# Mutating a minibinder against a bacterial NYN domain-containing protein

Target sequence: MMTKQQKLAVLIDAENVSHTLIRSILLRAACYGSLIVKRAFADWSRPGMRRFKTVLHHHAIEPVHLFSYTPGLNAMDLVNTGQFDGVCLVSSDSDLTPLAFCLRREGVRVYGFG

Starting binder: QISKRSLLFKFAEFIIPLKQMKKSRKKSSGASSKASKKLSKASKKAKKSFASAMKSMGDEETANEMVEILDKVAQ

Modelled complex:
Amino acid sequence: MMTKQQKLAVLIDAENVSHTLIRSILLRAACYGSLIVKRAFADWSRPGMRRFKTVLHHHAIEPVHLFSYTPGLNAMDLVNTGQFDGVCLVSSDSDLTPLAFCLRREGVRVYGFG
Amino acid sequence: QISKRSLLFKFAEFIIPLKQMKKSRKKSSGASSKASKKLSKASKKAKKSFASAMKSMGDEETANEMVEILDKVAQ
């Protein structure tokens, strides 16, 4: 039986993981599927995030600034979003466990790193 | 056509910065009353967008779990 390539979104809690781990995490995540989206969440205006910004550029990771996200839904954006088979949650913070359970109940694969 | 999986991916992308906001509030040595109100307002808006949409798709169990996650963040 051939194994189909899973489509994974990588969501990085950049305030709770060291930039020095990102390359190794991405290499490990790529063993589970194709990383079609890579996004990192933080207050990118802070000077302490400078080295993380270099890592983002090197690995083509999209920075998502705190408060740039509006909770209102855009139906066309949701319909046109690529299909994901799984999500990689990158954080040293175990507070994301309830989110992981919610995703898994819907059949989304969840991989934890950090 | 909107799928439950797409809605859950967008919810995950919202929850991460919301939890960052909660953690930053706790580490601030200034009064954080304004930050707490902002967090509560964001949580309430998310209930109206994410959890309500999931309920409309007929998945009240997942909608209730989304509400629980949002309520816990707003504490």

All structures and binding changes described here are computational predictions, not experimental observations.

## Lys10 to Leu, Phe14 to Lys, Phe50 to Tyr

Problem: With the starting binder as the current lead, what's the verdict on Lys10 to Leu, Phe14 to Lys and Phe50 to Tyr?

Solution: Unfavourable, with far weaker predicted binding. In the lead, first-helix Lys10 and Phe14 rest against target Leu78 and Pro71, and second-helix Phe50 against target Leu73. Putting a charge beside the nonpolar proline may be costly, but the candidate has no reliable bound structure to check.

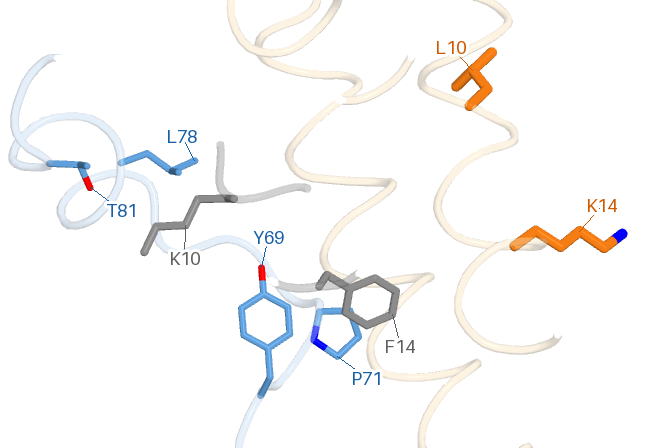
Lys10 to Leu and Phe14 to Lys, overlaid on the lead's pose, with old side chains gray, new ones orange and target Tyr69, Pro71, Leu78 and Thr81 blue. In every panel, a dashed line is a polar contact in that particular model; the text goes by what most predictions agree on, which may be fewer bonds.

## Lys23 to Glu, Ala46 to Glu, Phe50 to Arg, Glu61 to Val

Problem: What happens to binding if we go with Lys23 to Glu, Ala46 to Glu, Phe50 to Arg and Glu61 to Val?

Solution: Predicted binding gets much weaker. The lead's Lys23 hydrogen-bonds to target Asn16, and its third-helix Glu61 forms a salt bridge with target Arg105. The replacements can reproduce neither the lysine's donor group nor that bridge, while position 50 trades a ring for a charge. Binder Ala46 has no lasting target contact.

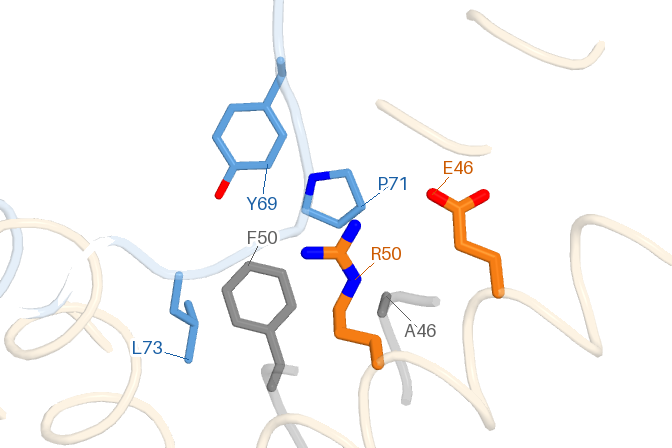
Phe50 to Arg and Ala46 to Glu, overlaid near target Tyr69, Pro71 and Leu73.

## Gln1 to Tyr, Lys23 to Leu, Ser49 to Leu

Problem: Can the candidate with Gln1 to Tyr, Lys23 to Leu and Ser49 to Leu out-bind the current lead?

Solution: No, it is predicted to fall far short. The lead's terminal Gln1 only grazes target Val79, and its second-helix Ser49 touches target Leu73. A leucine at 23 cannot hydrogen-bond to target Asn16, and one at 49 might crowd the interface.

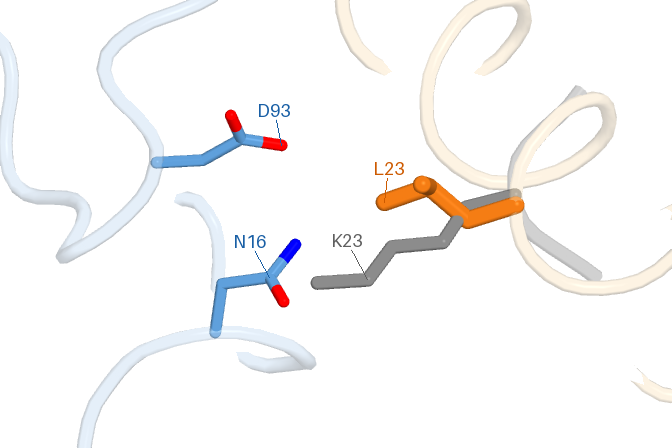
Lys23 to Leu, overlaid near target Asn16 and Asp93.

## Lys4 to Glu, Ser6 to Ala, Gln20 to Phe, Lys23 to Met

Problem: What are Lys4 to Glu, Ser6 to Ala, Gln20 to Phe and Lys23 to Met likely to do to binding?

Solution: Likely diminish it greatly, the model says. These first-helix mutations remove several polar partners together. In the lead, Lys4 pairs with target Glu106, which glutamate would repel. Its Gln20 hydrogen-bonds to target Asp13 and the Phe41 backbone, which a phenyl ring cannot do. Binder Ser6 has little contact to lose.

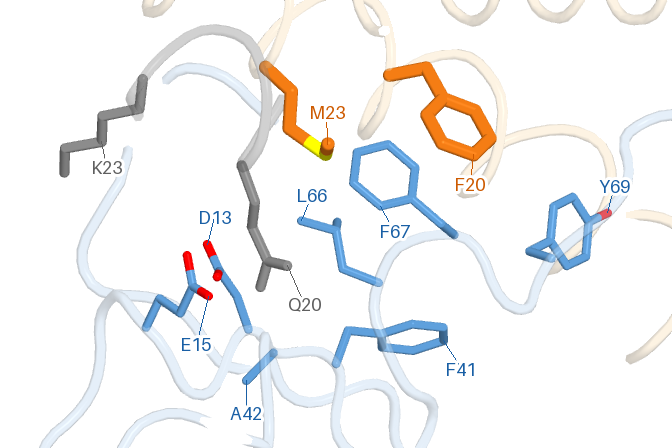
Gln20 to Phe and Lys23 to Met, overlaid near target Asp13, Glu15 and Phe41.

## Leu8 to Ser, Phe14 to Leu, Lys23 to Met

Problem: What's the verdict on Leu8 to Ser, Phe14 to Leu and Lys23 to Met?

Solution: Strongly unfavourable in the prediction. The lead's Leu8 lies against target Glu106, and serine offers less surface and supports a helix less well. Leucine keeps binder position 14 nonpolar, whereas Met23 lacks the amine that bonds to target Asn16. The individual effects cannot be separated.

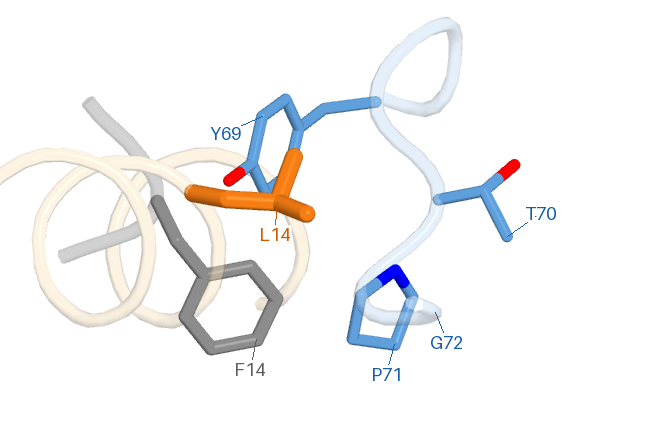
Phe14 to Leu, overlaid near target Tyr69, Thr70, Pro71 and Gly72.

## Lys10 to Arg, Lys45 to Glu, Ser49 to Ala

Problem: What happens to binding if we go with Lys10 to Arg, Lys45 to Glu and Ser49 to Ala?

Solution: Computed binding drops sharply. Arginine keeps the charge beside target Leu78, alanine only trims a hydroxyl beside target Leu73, and the binder's second-helix Lys45 has no regular target partner. These contacts don't explain so large a loss.

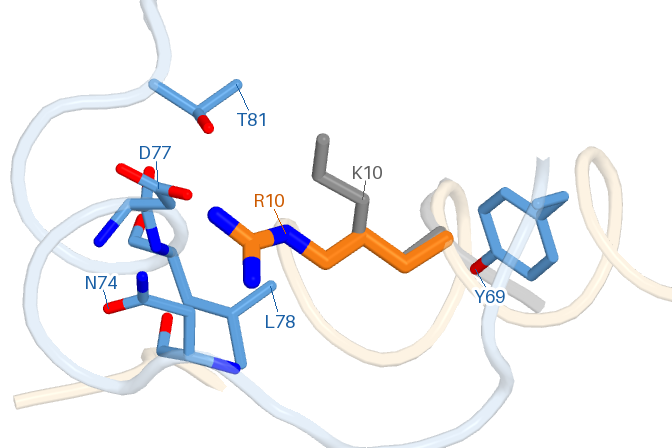
Lys10 to Arg, overlaid near target Asn74, Asp77, Leu78 and Thr81.

## Glu13 to Gln, Lys38 to Arg, Thr62 to Ser

Problem: Can the candidate with Glu13 to Gln, Lys38 to Arg and Thr62 to Ser out-bind the current lead?

Solution: No, the model puts it far behind. The lead's first-helix Glu13 forms a salt bridge with target Arg39, which neutral glutamine cannot. Its Lys38 meets target Phe67, and its Thr62 brushes target Cys102 and Arg105. All the swaps are conservative, and without a trustworthy pose the cause stays open.

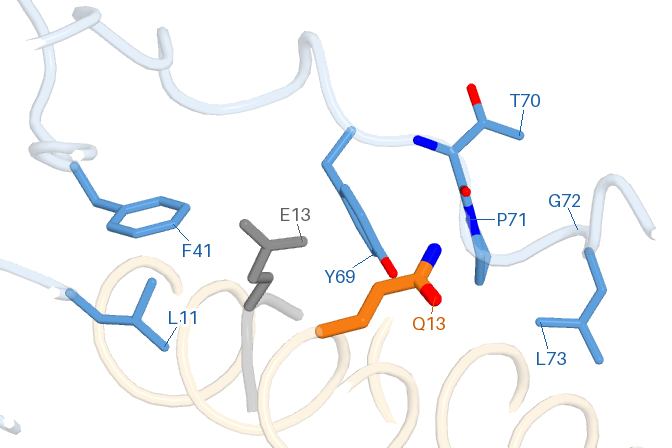
Glu13 to Gln, overlaid near target Leu11, Phe41 and Tyr69.

## Arg5 to Met, Ser6 to Glu, Phe9 to Ile, Ser49 to Arg

Problem: What are Arg5 to Met, Ser6 to Glu, Phe9 to Ile and Ser49 to Arg likely to do to binding?

Solution: Likely diminish it, according to the prediction. Binder Met5 still touches target Val108 but loses arginine's hydrogen bonds to the backbone of target Phe84, Asp85 and Gly107. Binder Ile9 keeps target Phe84 and Val87 but loses Gly86 and Val108, and the binder's Lys4 bridge to target Glu106 disappears.

There are gains too: binder Glu6 bonds to the backbone of target Thr81 and Gly82, and binder Arg49 to that of target Leu73. They apparently don't make up the difference.

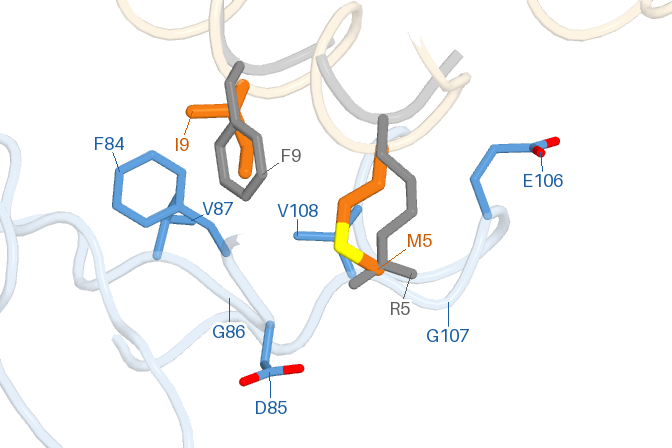
Phe9 to Ile and Arg5 to Met beside target Phe84, Asp85, Val87, Gly107 and Val108.

## Ser6 to Gln, Phe14 to Leu, Asp59 to Asn

Problem: What's the verdict on Ser6 to Gln, Phe14 to Leu and Asp59 to Asn?

Solution: Favourable: predicted binding improves, and this candidate becomes the current lead. Where serine only skimmed target Leu78, the longer Gln6 hydrogen-bonds to the backbone of target Leu78 and Thr81. Binder Leu14 keeps target Pro71 and adds Tyr69. In a binder loop, Asn59 replaces a like-charge encounter with target Glu106 by a hydrogen bond.

Binder Thr62 also bonds to target Glu106, and binder Lys10 pairs with target Asp77. Added reach and reduced repulsion both plausibly help, though the credit is shared.

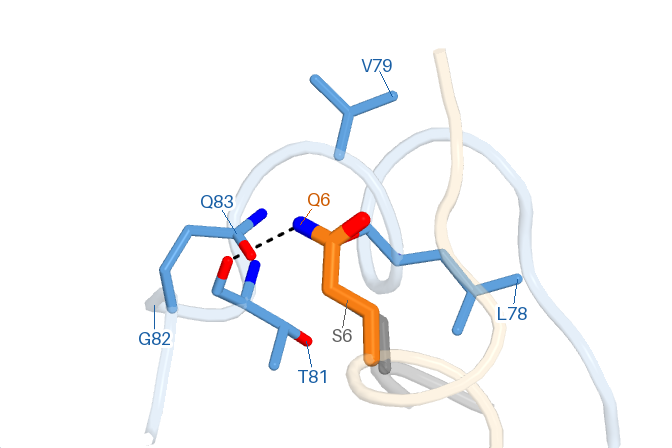
Ser6 to Gln beside target Leu78, Thr81, Gly82 and Gln83.

## Leu7 to Gly, Lys10 to Pro, Phe50 to Leu

Problem: What happens to binding if we go with Leu7 to Gly, Lys10 to Pro and Phe50 to Leu?

Solution: It is predicted to weaken severely. The lead's Leu7 and Phe50 both meet target Leu73, and both shrink here, while proline cannot keep Lys10's bridge to target Asp77. Glycine and proline also destabilise helices, so the binder's first helix itself may suffer.

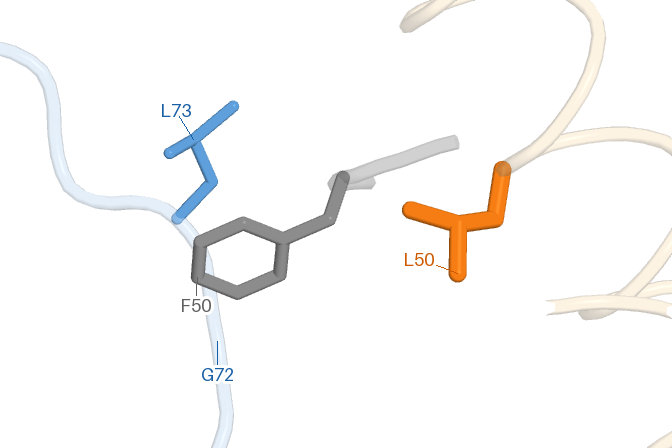
Phe50 to Leu, overlaid near target Gly72 and Leu73.

## Lys10 to His, Phe11 to Leu, Phe50 to His, Glu61 to Arg

Problem: Can the candidate with Lys10 to His, Phe11 to Leu, Phe50 to His and Glu61 to Arg out-bind the current lead?

Solution: No, it falls well short in the model. Short, mostly neutral histidine is a doubtful stand-in for lysine at target Asp77, and is more polar than phenylalanine at target Leu73. Binder Leu11 offers target Leu99 a smaller surface, and binder Arg61 reverses the charge facing target Arg105. Any of these could contribute.

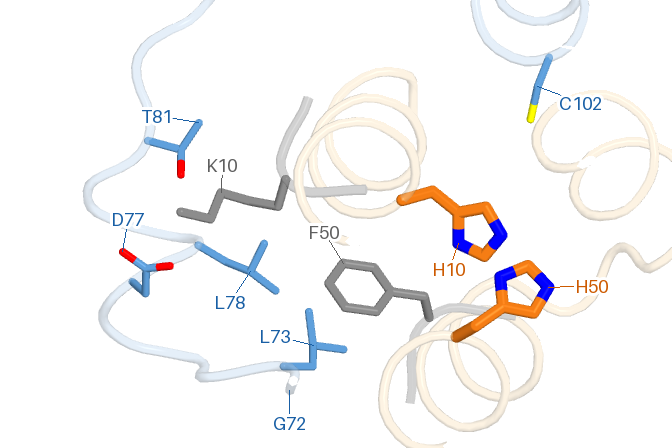
Lys10 to His and Phe50 to His, overlaid near target Leu73, Asp77, Leu78 and Thr81.

## Phe9 to Leu, Lys19 to Leu, Asn59 to Asp

Problem: What are Phe9 to Leu, Lys19 to Leu and Asn59 to Asp likely to do to binding?

Solution: Likely little: the prediction is about level, so the current lead stays. Binder Leu9 keeps target Phe84 and adds Ala9. Binder Leu19 still touches target Leu96 but loses lysine's bond to the target Asp95 backbone. Binder Asp59 restores the like charge near target Glu106, and the binder's Lys10 bridge goes. Better nonpolar fit may offset these polar losses, or each effect may be small.

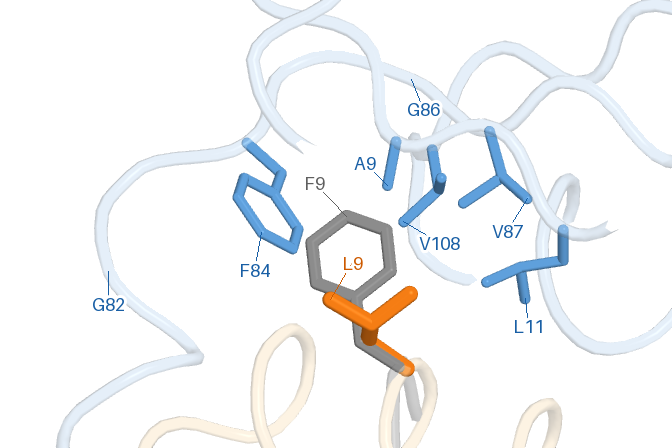
Phe9 to Leu beside target Ala9, Leu11, Phe84 and Val87.

## Phe9 to Leu, Glu13 to Gln, Ser49 to Thr, Glu61 to Arg

Problem: What's the verdict on Phe9 to Leu, Glu13 to Gln, Ser49 to Thr and Glu61 to Arg?

Solution: Favourable, with stronger predicted binding, so this becomes the current lead. Binder Leu9 keeps target Phe84 and adds Ala9 and Thr81. Binder Gln13 trades the salt bridge with target Arg39 for a hydrogen bond, keeps target Leu11 and Phe41, and gains Leu78. Binder Thr49 meets target Met76 where serine met Leu73.

Binder Arg61 loses glutamate's bridge and sits against the like-charged target Arg105, so closer fit elsewhere may outweigh the electrostatic cost. Both Gln13 and Arg61 appear in earlier losing candidates, a reminder that a group's result doesn't judge each member.

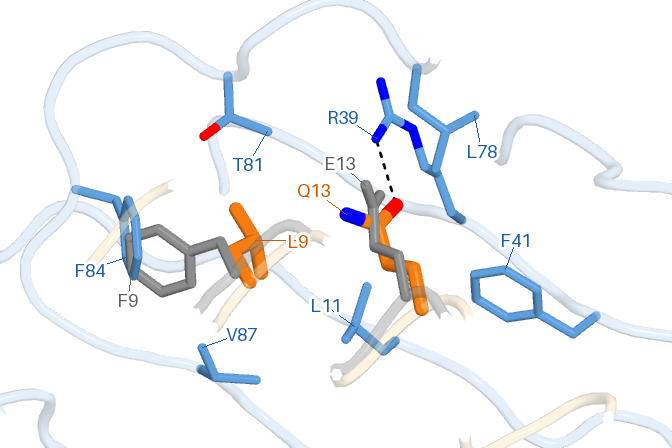
Phe9 to Leu and Glu13 to Gln beside target Leu11, Arg39, Phe41, Leu78 and Phe84.

## Lys10 to Met, Gln20 to Lys, Thr62 to His

Problem: What happens to binding if we go with Lys10 to Met, Gln20 to Lys and Thr62 to His?

Solution: Modelled binding gets far weaker. The lead's Lys10 now hydrogen-bonds to target Asn80 and the backbone of Met76 and Leu78, which methionine cannot copy. Lysine at 20 could pair with target Asp13 but lacks glutamine's ability to both donate and accept. Histidine might also disturb binder Thr62's bond to target Glu106.

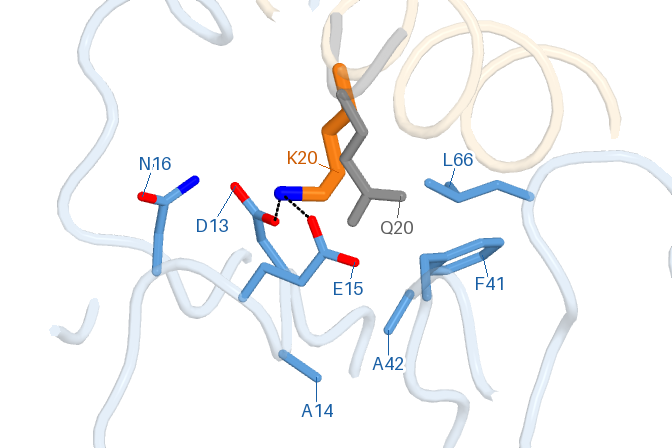
Gln20 to Lys beside target Asp13, Glu15, Asn16 and Phe41.

## Leu8 to Ile, Lys23 to Ile, Glu65 to Val

Problem: Can the candidate with Leu8 to Ile, Lys23 to Ile and Glu65 to Val out-bind the current lead?

Solution: No, it is predicted to fall short. Binder Ile8 keeps target Cys102 and Glu106 and adds Leu103. However, binder Ile23 loses the hydrogen bond to target Asn16 and the salt bridge to Asp93, hardly reaching either. Third-helix Val65 keeps target Cys102 but loses the bridge to Arg105, and binder Gln6 loses its bonds too. The extra nonpolar contact seems too little compensation.

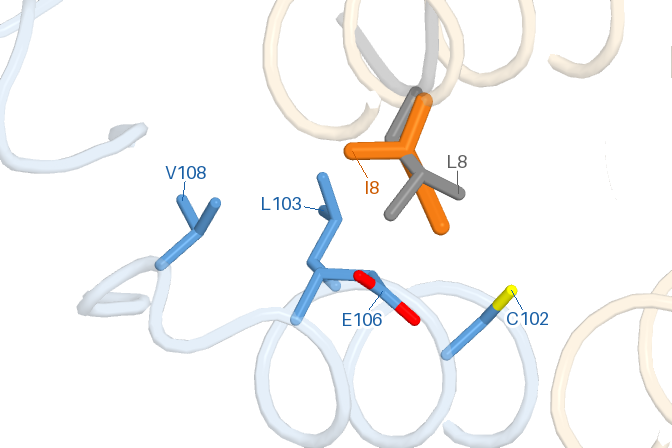
Leu8 to Ile beside target Cys102, Leu103, Glu106 and Val108.

## Ile2 to Val, Lys10 to Met, Phe11 to Arg, Lys38 to Arg

Problem: What are Ile2 to Val, Lys10 to Met, Phe11 to Arg and Lys38 to Arg likely to do to binding?

Solution: Likely diminish it severely, on the model's estimate. The lead's Ile2 and Lys38 make little or no target contact. Suspicion therefore falls on binder Met10, which lacks lysine's hydrogen-bonding tip, and binder Arg11, which brings a charge to the nonpolar target Leu99.

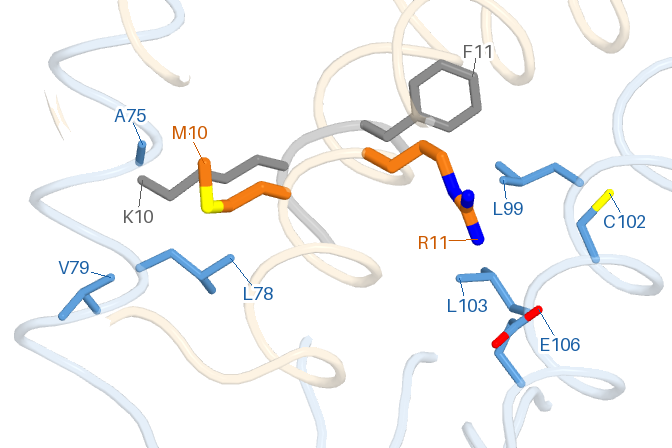
Lys10 to Met and Phe11 to Arg beside target Ala75, Leu78, Leu99 and Leu103.

## Arg5 to Gln, Leu14 to Arg, Lys38 to Phe, Ile69 to Val

Problem: What's the verdict on Arg5 to Gln, Leu14 to Arg, Lys38 to Phe and Ile69 to Val?

Solution: Very unfavourable for predicted binding. Glutamine is probably too short to reproduce binder Arg5's bonds to the backbone of target Phe84, Asp85 and Gly107. Binder position 14, which only skims target Ala75, gains a charge, and third-helix position 69 offers less surface to target Pro98. The lead's Lys38 has no contact to lose.

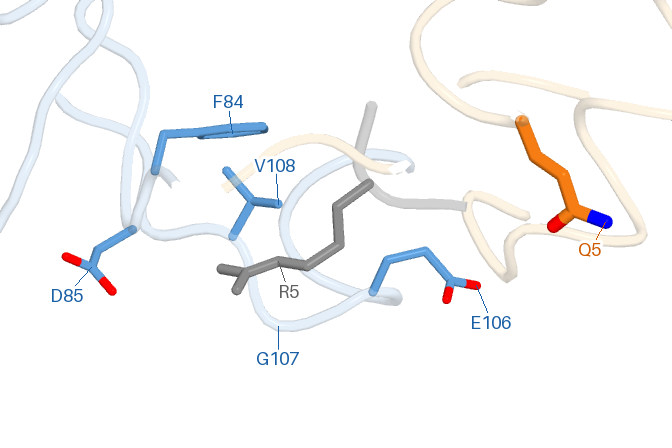
Arg5 to Gln, overlaid near target Phe84, Asp85, Gly107 and Val108.

## Gln6 to Tyr, Met21 to Tyr, Asn59 to Arg

Problem: What happens to binding if we go with Gln6 to Tyr, Met21 to Tyr and Asn59 to Arg?

Solution: The prediction is much weaker binding. The lead's Gln6 bonds to target Thr81 and the Gly82 backbone, and its Met21 rests on target Leu66. Bulky rings may not fit where these flexible chains do. Arginine at 59 should suit target Glu106 in charge, but no dependable pose shows whether they meet.

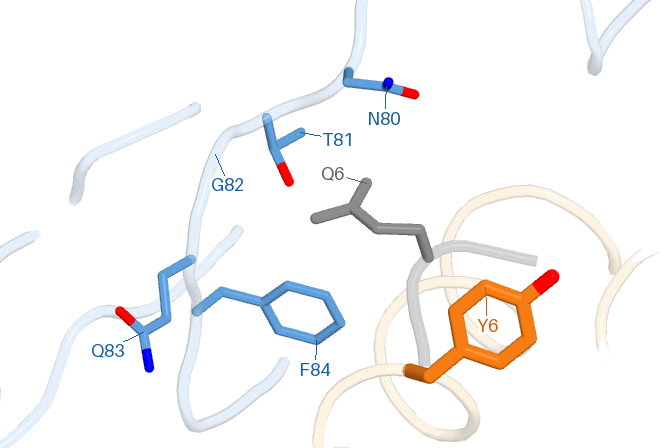
Gln6 to Tyr, overlaid near target Thr81, Gly82, Gln83 and Phe84.

## Arg5 to Leu, Lys10 to Leu, Arg61 to Ala

Problem: Can the candidate with Arg5 to Leu, Lys10 to Leu and Arg61 to Ala out-bind the current lead?

Solution: No, its computed binding is far poorer. Alanine removes the like charge beside target Arg105, but neither leucine side chain can hydrogen-bond. Losing the bonds that binder Arg5 and Lys10 make to the target's backbone is the likeliest explanation.

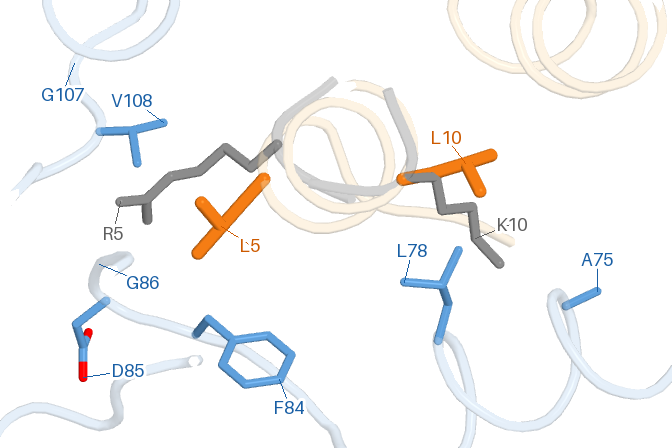
Arg5 to Leu and Lys10 to Leu beside target Ala75, Leu78, Phe84, Asp85 and Gly107.

## The resulting design

The best design overall carries Ser6 to Gln, Phe14 to Leu and Asp59 to Asn, followed by Phe9 to Leu, Glu13 to Gln, Ser49 to Thr and Glu61 to Arg. It is predicted to bind far better than the start, with a confidently modelled interface.

Final binder: QISKRQLLLKFAQLIIPLKQMKKSRKKSSGASSKASKKLSKASKKAKKTFASAMKSMGNERTANEMVEILDKVAQ

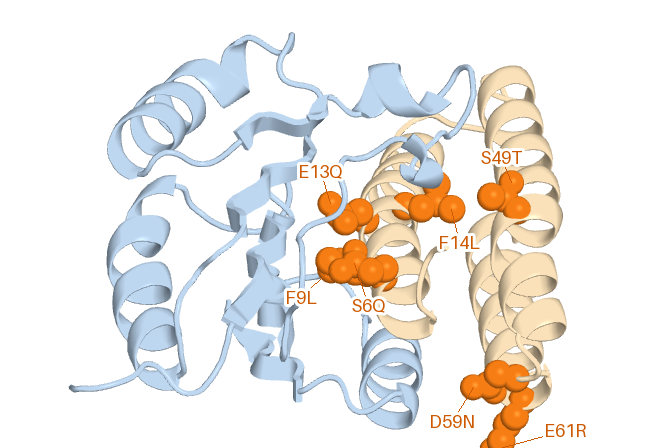
The final complex, with the target pale blue, the binder pale orange and side chains that differ from the start as orange spheres.

## What this target wants from a binder

The predictions favour a first helix with long polar side chains that reach the target's loops: binder Arg5 to the backbone of target Phe84, Asp85 and Gly107, Gln6 to target Thr81 and Gly82, and Lys10 to target Met76, Leu78 and Asn80. Further along, binder Gln13 bonds to target Arg39, Gln20 to target Asp13 and Phe41, and Lys23 to target Asn16 and Asp93.

Between these, the modelled interface uses nonpolar side chains: binder Leu9 at target Phe84, Ile16 and Pro17 at target Phe41, and Phe11, Ala12 and Ile15 at target Leu99. From the other helices, binder Thr49 and Phe50 cover target Met76, and Glu65 pairs with target Arg105. Neutral Asn59 and Thr62 bond to target Glu106.

The predictions discourage replacing binder Arg5, Lys10, Phe11, Gln20, Lys23 or Phe50, since every candidate that does so fares worse. They also suggest avoiding helix breakers in the first helix, charges against nonpolar patches, and nonpolar swaps that sacrifice hydrogen bonds. Because the mutations always come in groups, each single-position preference remains an inference.